# Exploring a minibinder interface on the UPF0102 protein B8V81_4647

The target was the UPF0102 protein B8V81_4647 from Bacillales: MKKRPIGKESRGAAHAAGSGAGQPVRSPRSDRRKESGRIGEDAAAAWLERGGLRLLERNWRCRLGELDLIAEDGGTLVFIEVRSARTGSRFGSAAEALHGRKQLKVRQVAGVYLQQKGWDGRPIRFDAAAVTLDASGLRALEVLHVKNAF

The starting design was a 77-residue helical minibinder: DIIRAFLREAKSLPKEKLYKLLKDNIPKLAKSFAKQRENYSEEEIKELKRIAVSQHFEFLKSGKRRPFREFVELLNQ

Computed backbone of the complex, before any changes:
């Protein structure tokens, strides 16, 4: 499924977000995070391909959420969550996004993907890619691929 | 068992002390895992991976490049 870019900023939501409480998190800082997230995702994708995985999807979405990368590792379908952290960041938490609530959500969304493709019987795996970015967040320094991360 | 003892101790430590514990014990953990990997459950292996990745990023705070890549690659096998 080809993901459509969100065609325009949610102007209707902008009117609703005039109050302080419940305000959308879409800010100039959010745009910078999108760019760093894209850089990390691109680096993870390149690393996984060099490691022999064949990429099938990027940023696959359904009503329940999204999946960062979907690939094949031989006969196994692999769902990869990408997390980035900048060197020097107090954010030692990229791997912690693999914990608890996020794991359940990713499995739920993966289930939708499998159903839509008719692949419910295929062997599957859930991996993570932990990407180290430089201090600016604009250059990927390293990718740590964690198989069967969750 | 060295890996199970490590996992038990890791649960009771703050991240700062866990970082040193992992760093100092990586060679022993890796050697033990390589010898008897089939003895560990998927949950135990996932917990080792989670700790290694978490502490990998804690190392980056110091500005030093001491990733736990080789240990994670071993656990991936």
């Amino acid at each position: 499924m080809k993901k459509r870019p969100i065609g325009k900023e949610s102007r209707g939501a902008a009117h609703a977000a005039g109050s302080g409480a419940g305000q959308p998190v879409r800010s100039p800082r959010s745009d910078r995070r999108k760019e760093s997230g894209r850089i990390g995702e691109d680096a993870a994708a390149a690393w996984l391909e060099r490691g022999g995985l064949r990429l099938l999807e990027r940023n696959w979405r359904c009503r329940l959420g999204e999946l960062d990368l979907i690939a094949e590792d031989g006969g196994t379908l692999v769902f990869i969550e990408v997390r980035s952290a900048r060197t020097g960041s107090r954010f030692g938490s990229a791997a912690e996004a693999l914990h608890g609530r996020k794991q359940l959500k990713v499995r739920q969304v993966a289930g939708v993907y499998l159903q839509q493709k008719g692949w419910d019987g295929r062997p599957i795996r859930f991996d993570a890619a932990a990407v180290t970015l430089d201090a600016s967040g604009l250059r990927a320094l390293e990718v740590l691929h964690v198989k069967n991360a969750f | 068992d060295i890996i199970r003892a490590f996992l038990r101790e890791a649960k009771s430590l703050p991240k700062e002390k866990l970082y040193k514990l992992l760093k100092d014990n990586i060679p022993k953990l890796a050697k033990s895992f390589a010898k008897q990997r089939e003895n560990y459950s998927e949950e135990e292996i996932k917990e080792l991976k989670r700790i290694a990745v978490s502490q990998h990023f804690e190392f980056l705070k110091s500005g030093k490049r001491r990733p736990f890549r080789e240990f994670v690659e071993l656990l991936n096998q």

The site consisted mainly of target strands and nearby loops. Ala85, Ala130, Val131, Leu144 and Val146 offered a nonpolar surface, while Thr132, Glu142 and the backbone from Val143 to Lys147 offered polar partners. The binder met them chiefly with its third and fourth helices.

Every structure and binding effect described here came from computation, and none was measured. Each trial was compared with the parent, meaning the best design up to that point.

## Trial 1: His56Lys

His56Lys was expected to reduce affinity. In helix 3, the binder's histidine had hydrogen-bonded to target Thr132 and rested against Leu144. Lysine kept the Leu144 contact but traded the hydrogen bond for a salt bridge with Glu142, while binder Lys15 lost its salt bridge to target Glu96. A flexible, charged chain may have fitted here less well than a compact polar ring. His56 stayed.

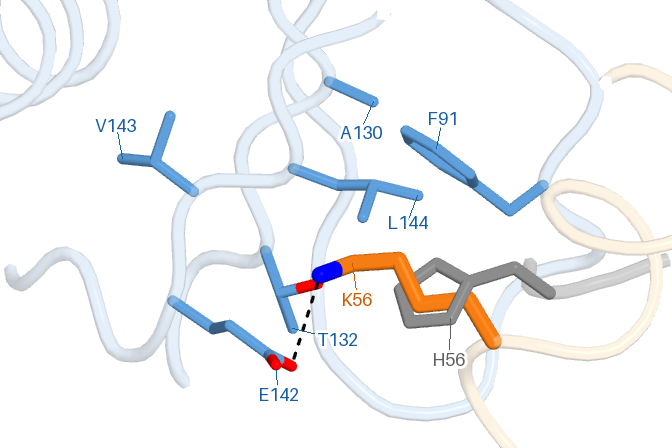
His56Lys, with the old side chain in gray, the new one in orange, and target residues including Thr132, Glu142 and Leu144 in blue. Each close-up shows one of several predicted models, with close polar atoms joined by dashes; a bond that most other predictions lack is treated as absent in the text.

## Trial 2: Glu42Thr

Glu42Thr left predicted affinity about the same. This helix 3 glutamate had only grazed target Asn148, and threonine found no lasting partner, so there was probably little to lose. The parent was kept.

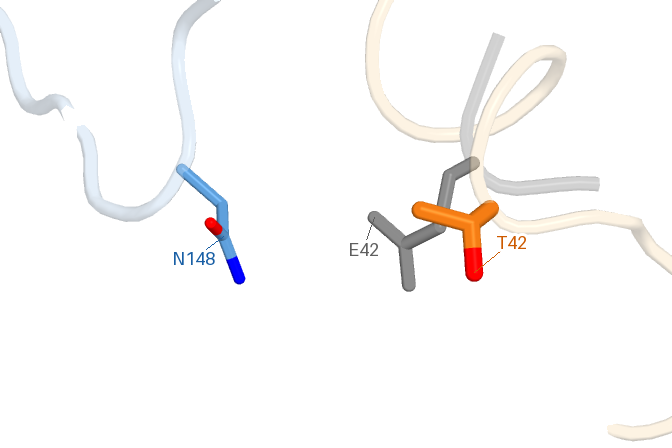
Glu42Thr beside target Asn148.

## Trial 3: Glu42Leu and Lys46Met

Together, Glu42Leu and Lys46Met were expected to reduce affinity. Leucine settled against target Asn148. Methionine removed a positive charge from the neighborhood of target Arg107, but touched only Phe150, where lysine had also covered Ala149. Any relief from charge repulsion apparently did not cover the cost of the pair, and neither was adopted.

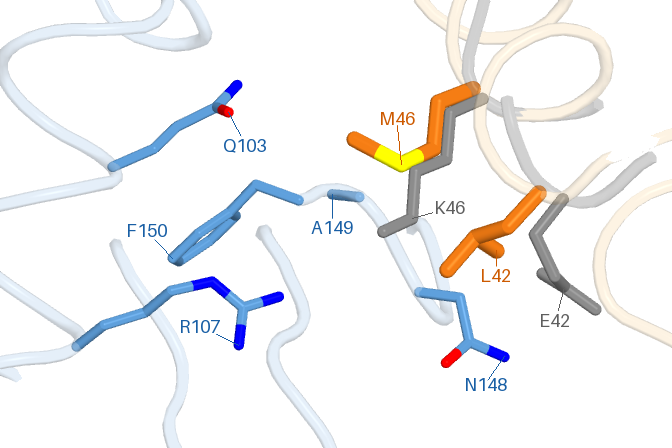
Glu42Leu and Lys46Met near target Arg107, Asn148, Ala149 and Phe150.

## Trial 4: Arg50Gln and Phe57Pro

Arg50Gln with Phe57Pro was expected to enhance affinity greatly. In helix 3, Arg50 had leaned on target His99, whereas glutamine hydrogen-bonded to the backbone of Ala149. Phe57 had covered target Ala85, Ala130 and Val131, whereas proline only brushed the region around Ala85, Thr87 and Thr132.

The binder also shifted. Its His56 gained a hydrogen bond to target Glu142 and its Leu60 packed against that same residue, while its Arg69 lost a bond to the Val143 backbone. Proline often bends a helix and may have helped reseat this one, but the trial could not divide the credit. The double variant became the parent.

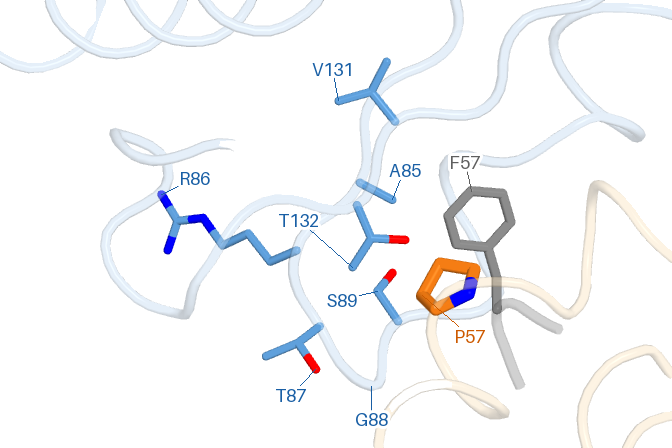
Phe57Pro among target Ala85, Thr87, Val131 and Thr132.

## Trial 5: Ala52Lys

A large reduction in affinity was predicted for Ala52Lys. The small helix 3 alanine had lightly touched target Leu144, and the lysine variant could not be placed reliably on the target. There may have been no room for a long, charged side chain, though no dependable contacts were available to confirm that. Alanine was retained.

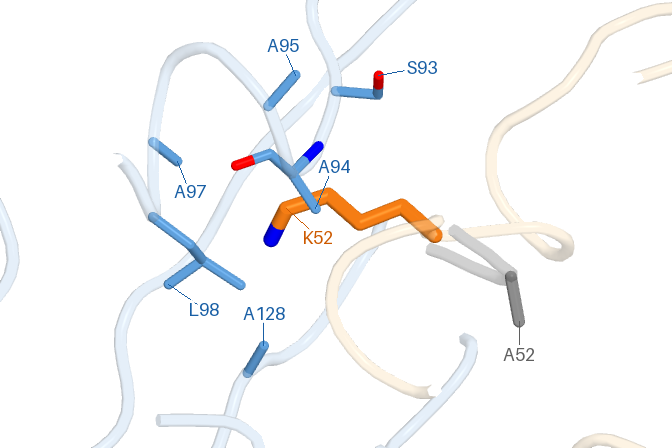
Ala52Lys laid onto the parent's pose, near target Ala95, Leu98 and Ala128.

## Trial 6: Val72Ile

Val72Ile was expected to reduce affinity sharply. Valine in helix 4 had sat against target Leu144; isoleucine met Val146 instead, and the binder moved. One extra methylene group may have been enough to disturb a close fit, a reminder that conservative substitutions can be costly. Val72 stayed.

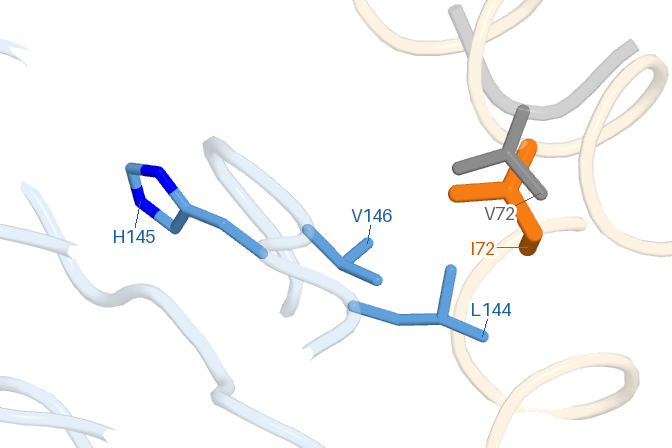
Val72Ile beside target Leu144, His145 and Val146.

## Trial 7: Val53Ile

Val53Ile was expected to enhance affinity. Both helix 3 side chains rested on target Val146. Elsewhere, binder Arg69 recovered its hydrogen bond to the target's Val143 backbone, and binder His56 lost contact with Ala130. The larger hydrophobic group plausibly filled the space over the strand more fully. Ile53 was carried forward.

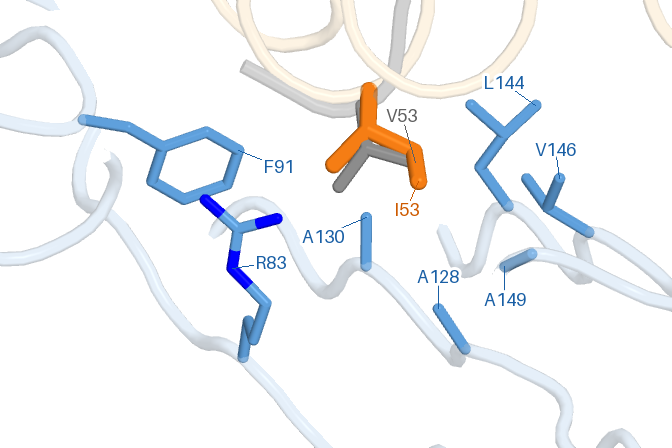
Val53Ile among target Ala128, Ala130, Leu144 and Val146.

## Trial 8: His56Met and Glu58Gln

Combining His56Met with Glu58Gln reduced predicted affinity. Methionine lay against target Ala130, Glu142, Val143 and Leu144, but lacked histidine's hydrogen bonds to Thr132 and Glu142. Binder position 58 only skimmed the target loop around Ser89 and Arg90 in either form. The lost hydrogen bonds were a plausible cause, although Gln58 could have contributed. The parent was unchanged.

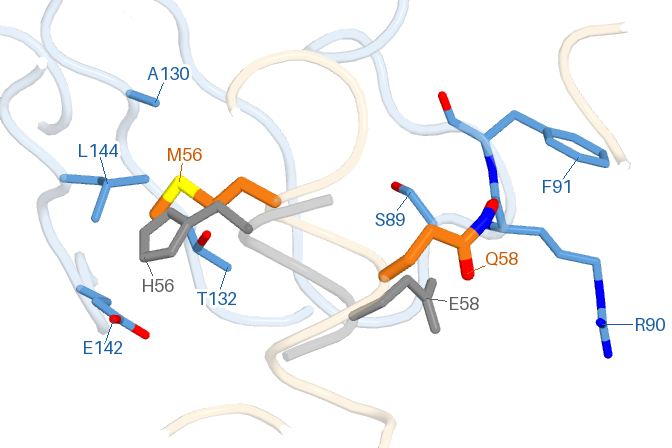
His56Met and Glu58Gln with target Ser89, Arg90, Thr132 and Glu142.

## Trial 9: Gln50Arg

Gln50Arg, a return to the starting residue, was expected to reduce affinity. The hydrogen bond to the target's Ala149 backbone disappeared, and arginine found no stable partner. Binder Leu60 also lost target Leu141, and binder Arg69 lost its bond to Val143. This reversal isolated a benefit from glutamine, at least alongside Pro57 and Ile53, probably because its shorter, neutral side chain suited the nearby backbone. Gln50 remained.

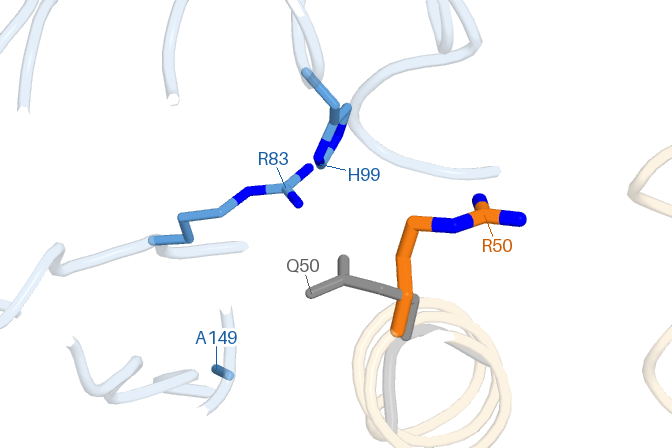
Gln50Arg near target Arg83, His99 and Ala149.

## Trial 10: His56Tyr

With His56Tyr, affinity was expected to fall. Tyrosine packed against target Ala130 and Leu144 and still hydrogen-bonded to Glu142, but no longer to Thr132. Binder Lys46 gained target Asn148, while binder Leu60 lost Leu141. Lysine, methionine and tyrosine had all missed the Thr132 bond, suggesting that histidine's reach and geometry suited this spot. It was kept.

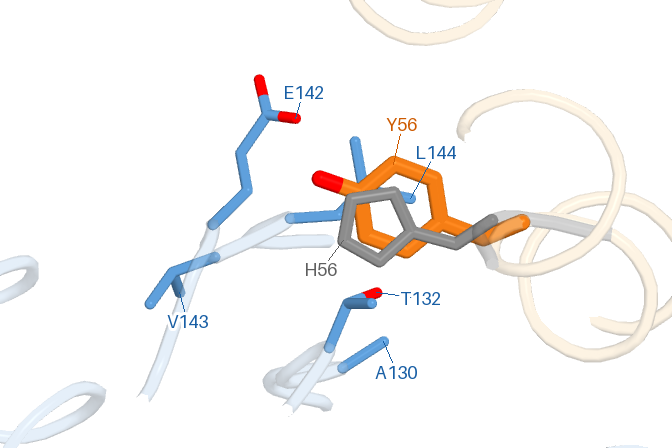
His56Tyr with target Ala130, Thr132, Glu142 and Leu144.

## Trial 11: Lys49Ser and Ile53Ala

Lys49Ser and Ile53Ala together were expected to reduce affinity greatly. Serine preserved the hydrogen bond to the target's Lys147 backbone but gave up lysine's packing against Val146. Alanine touched Val146 and Ala149. The binder changed position, and its Gln50 and His56 lost their bonds to target Ala149 and Glu142, respectively. Shrinking side chains on adjacent turns of helix 3 may have removed support that held it in place. Both were discarded.

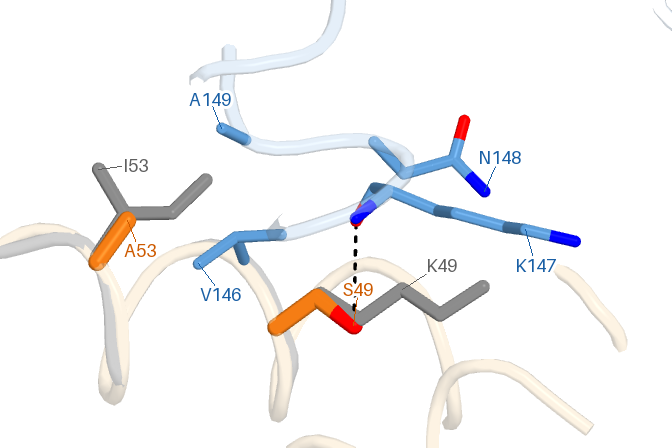
Lys49Ser and Ile53Ala near target Val146, Lys147 and Ala149, with the parent laid onto the new pose.

## Trial 12: Ile53Tyr

Little change in affinity was predicted for Ile53Tyr. Tyrosine kept target Val146, reached Leu98 and the stretch from Ala128 to Ala130, and hydrogen-bonded to the Ala129 backbone. Meanwhile, binder His56 lost its bond to target Thr132 and its packing against Glu142, and binder Leu60 lost Leu141. The local gains seemed to be offset farther along the helix, and Ile53 stayed.

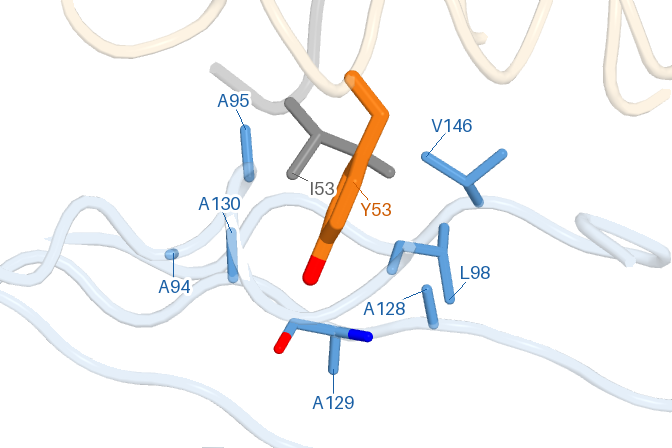
Ile53Tyr among target Leu98, Ala128, Ala129, Ala130 and Val146.

## Trial 13: Glu16Ile and Lys49Arg

Pairing Glu16Ile with Lys49Arg was expected to reduce affinity severely. Position 16, in helix 2, made only glancing contact around target Arg90 before and after. Arginine kept lysine's interactions with target Val146 and Lys147, and added packing and a backbone hydrogen bond at Asn148. These contacts did not explain the loss. Neither substitution was kept.

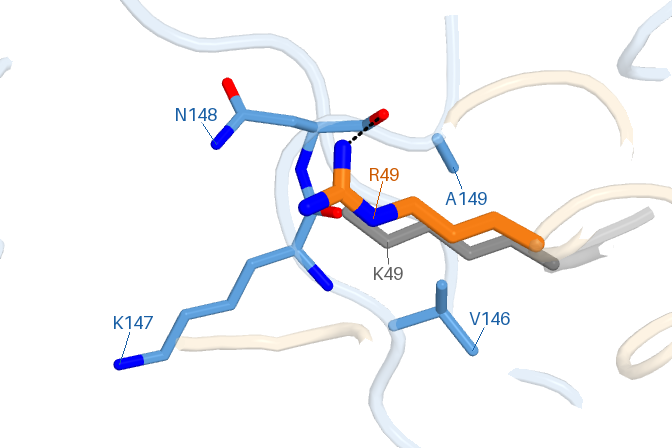
Lys49Arg beside target Val146, Lys147, Asn148 and Ala149.

## Trial 14: Tyr19Gln

Tyr19Gln was expected to leave affinity essentially unchanged. Neither side chain at this helix 2 position made sustained contact with the target, consistent with a location outside the interface. The parent was retained.

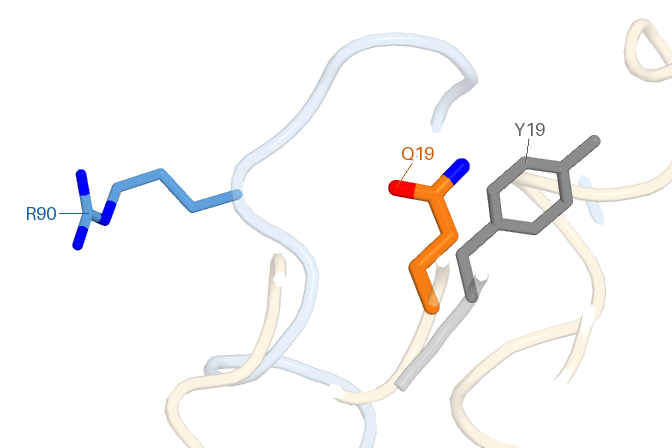
Tyr19Gln with target Arg90.

## Trial 15: Gln55Phe and Pro57Phe

Introducing Gln55Phe and Pro57Phe reduced predicted affinity. Phe55 reached target Phe91, where glutamine had lacked a steady partner. Phe57 kept proline's contact with target Thr132 and added Thr87 and Gly88. Binder Glu58 and His56 also gained packing, but His56 lost its hydrogen bond to target Glu142. The added bulk may have altered how helix 3 sat, though the paired change left proline's own contribution unresolved. Gln55 and Pro57 stayed.

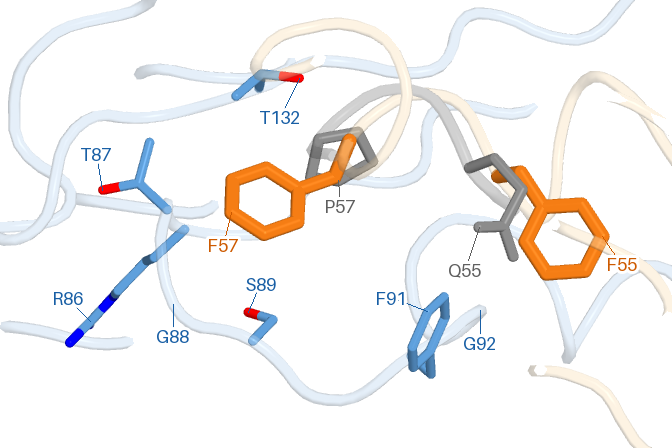
Gln55Phe and Pro57Phe near target Thr87, Gly88, Phe91 and Thr132.

## Trial 16: Leu60Tyr

Leu60Tyr was expected to enhance affinity. Tyrosine in helix 3 retained leucine's contacts with target Thr132, Leu141 and Glu142 and extended to Thr87. Binder His56 moved its packing from target Glu142 and Leu144 to Ala130, Val131 and Thr132, giving up its Glu142 hydrogen bond. The benefit may have come from how these neighboring side chains fitted together, rather than from any single contact. Tyr60 joined the parent.

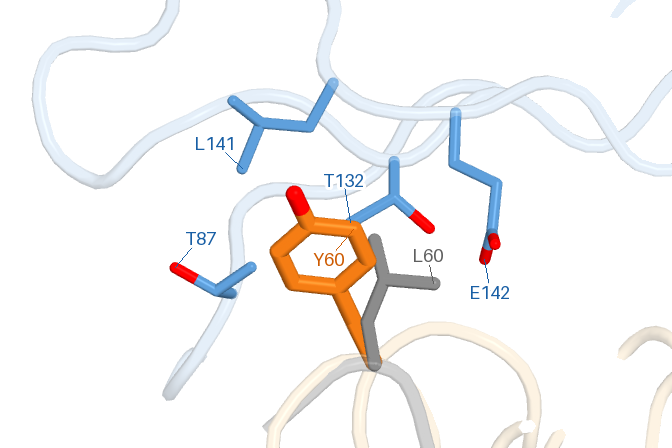
Leu60Tyr with target Thr87, Thr132, Leu141 and Glu142.

## Trial 17: Lys15Phe

Lys15Phe made no appreciable difference to predicted affinity. Lysine in helix 2 had brushed target Phe91 and Glu96, while phenylalanine packed against Phe91. An aromatic contact on this loop apparently offered little net benefit, and Lys15 was kept.

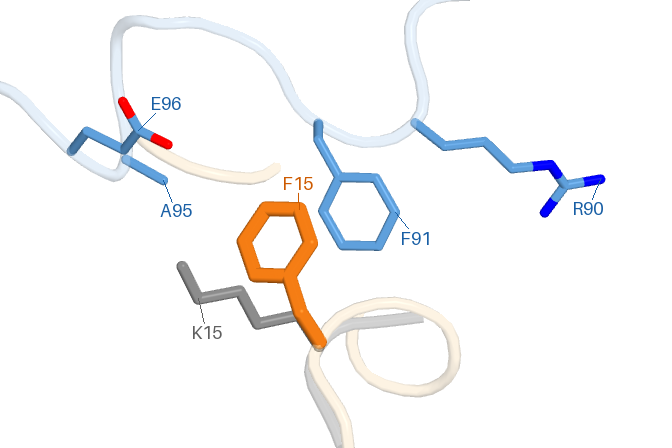
Lys15Phe near target Arg90, Phe91, Ala95 and Glu96.

## Trial 18: Glu16Lys and Tyr60Val

With Glu16Lys and Tyr60Val, affinity was expected to stay about level. Lysine lost glutamate's packing against target Phe91. Valine lost Thr87 but held Thr132, Leu141 and Glu142. Binder His56 traded its packing along target Ala130 to Thr132 for renewed packing and hydrogen bonding with Glu142, and binder Ile53 reached Arg83. These adjustments may have compensated, suggesting that the Thr87 contact was dispensable in this combination. The parent stayed as it was.

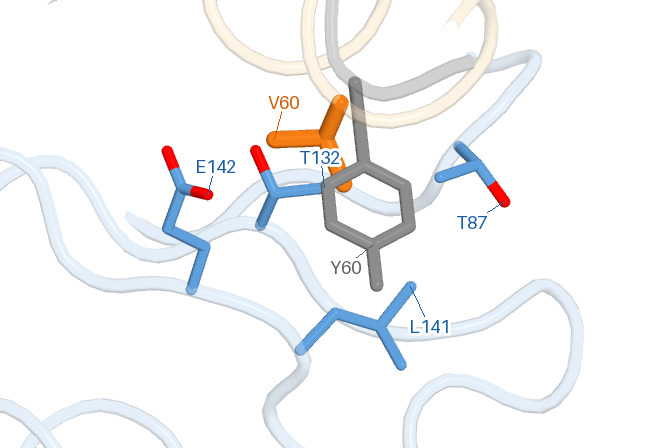
Tyr60Val with target Thr87, Thr132, Leu141 and Glu142.

## Trial 19: Lys49Leu

Lys49Leu was expected to reduce affinity steeply. Leucine still rested on target Val146, but its nonpolar side chain could not replace lysine's hydrogen bonds to the Lys147 and Asn148 backbone. The binder shifted, and its Arg69 and Asn76 lost their bonds to the backbone of target Val143 and His145, respectively.

The serine and arginine variants had kept backbone bonding and also fared poorly, albeit each with a second substitution. Lysine's particular combination of length and a small charged tip may therefore have mattered. It was retained.

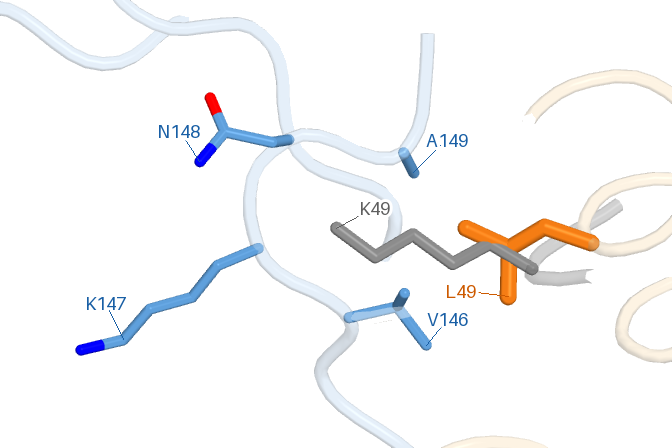
Lys49Leu beside target Val146, Lys147, Asn148 and Ala149.

## The final design

The best design came from trial 16 and carried Arg50Gln, Val53Ile, Phe57Pro and Leu60Tyr: DIIRAFLREAKSLPKEKLYKLLKDNIPKLAKSFAKQRENYSEEEIKELKQIAISQHPEFYKSGKRRPFREFVELLNQ

Its interface was modelled with confidence, and the substitutions together were expected to enhance affinity greatly over the starting design.

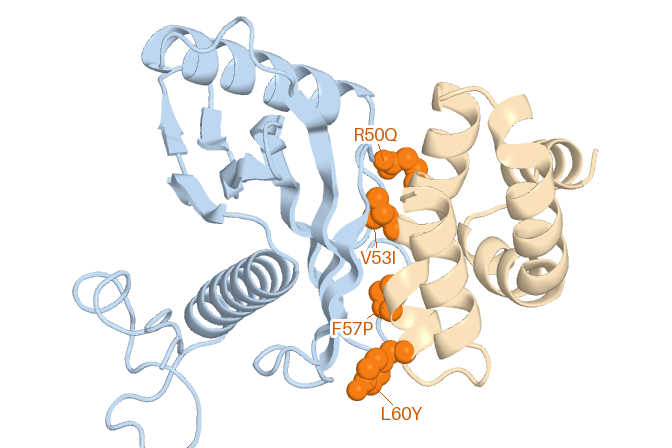
The final complex, with the target in pale blue, the binder in pale orange and the side chains that differ from the start as orange spheres.

## What this target wants from a binder

The predictions favored hydrophobic packing over target Leu144 and Val146, flanked by hydrogen bonds to the target's backbone. On binder helix 3, that meant lysine at 49, lying across Val146 and reaching the backbone beyond it, and glutamine at 50, bonding to the backbone of Leu98 and Ala149. Position 53 favored a side chain larger than valine, with isoleucine and tyrosine about equal.

Near target Thr132, histidine was preferred at binder position 56. Proline at 57 belonged to the favored combination but was never tested alone. Tyrosine improved on leucine at 60, although valine paired with Glu16Lys did about as well.

On helix 4, the predictions favored compact Val72 against target Leu144. Binder Arg65 and Arg69 formed salt bridges with target Glu142, Phe68 rested on Leu144, and Arg69 and Asn76 bonded to the target's backbone, though those positions were not varied.

The predictions argued against a long, charged residue at binder position 52, extra bulk at 72, arginine at 50, and the replacements tried for Lys49 and His56. Changes at peripheral positions 15, 19 and 42 did little on their own. Added contacts were no guarantee of higher predicted affinity, especially when they came at the expense of existing hydrogen bonds.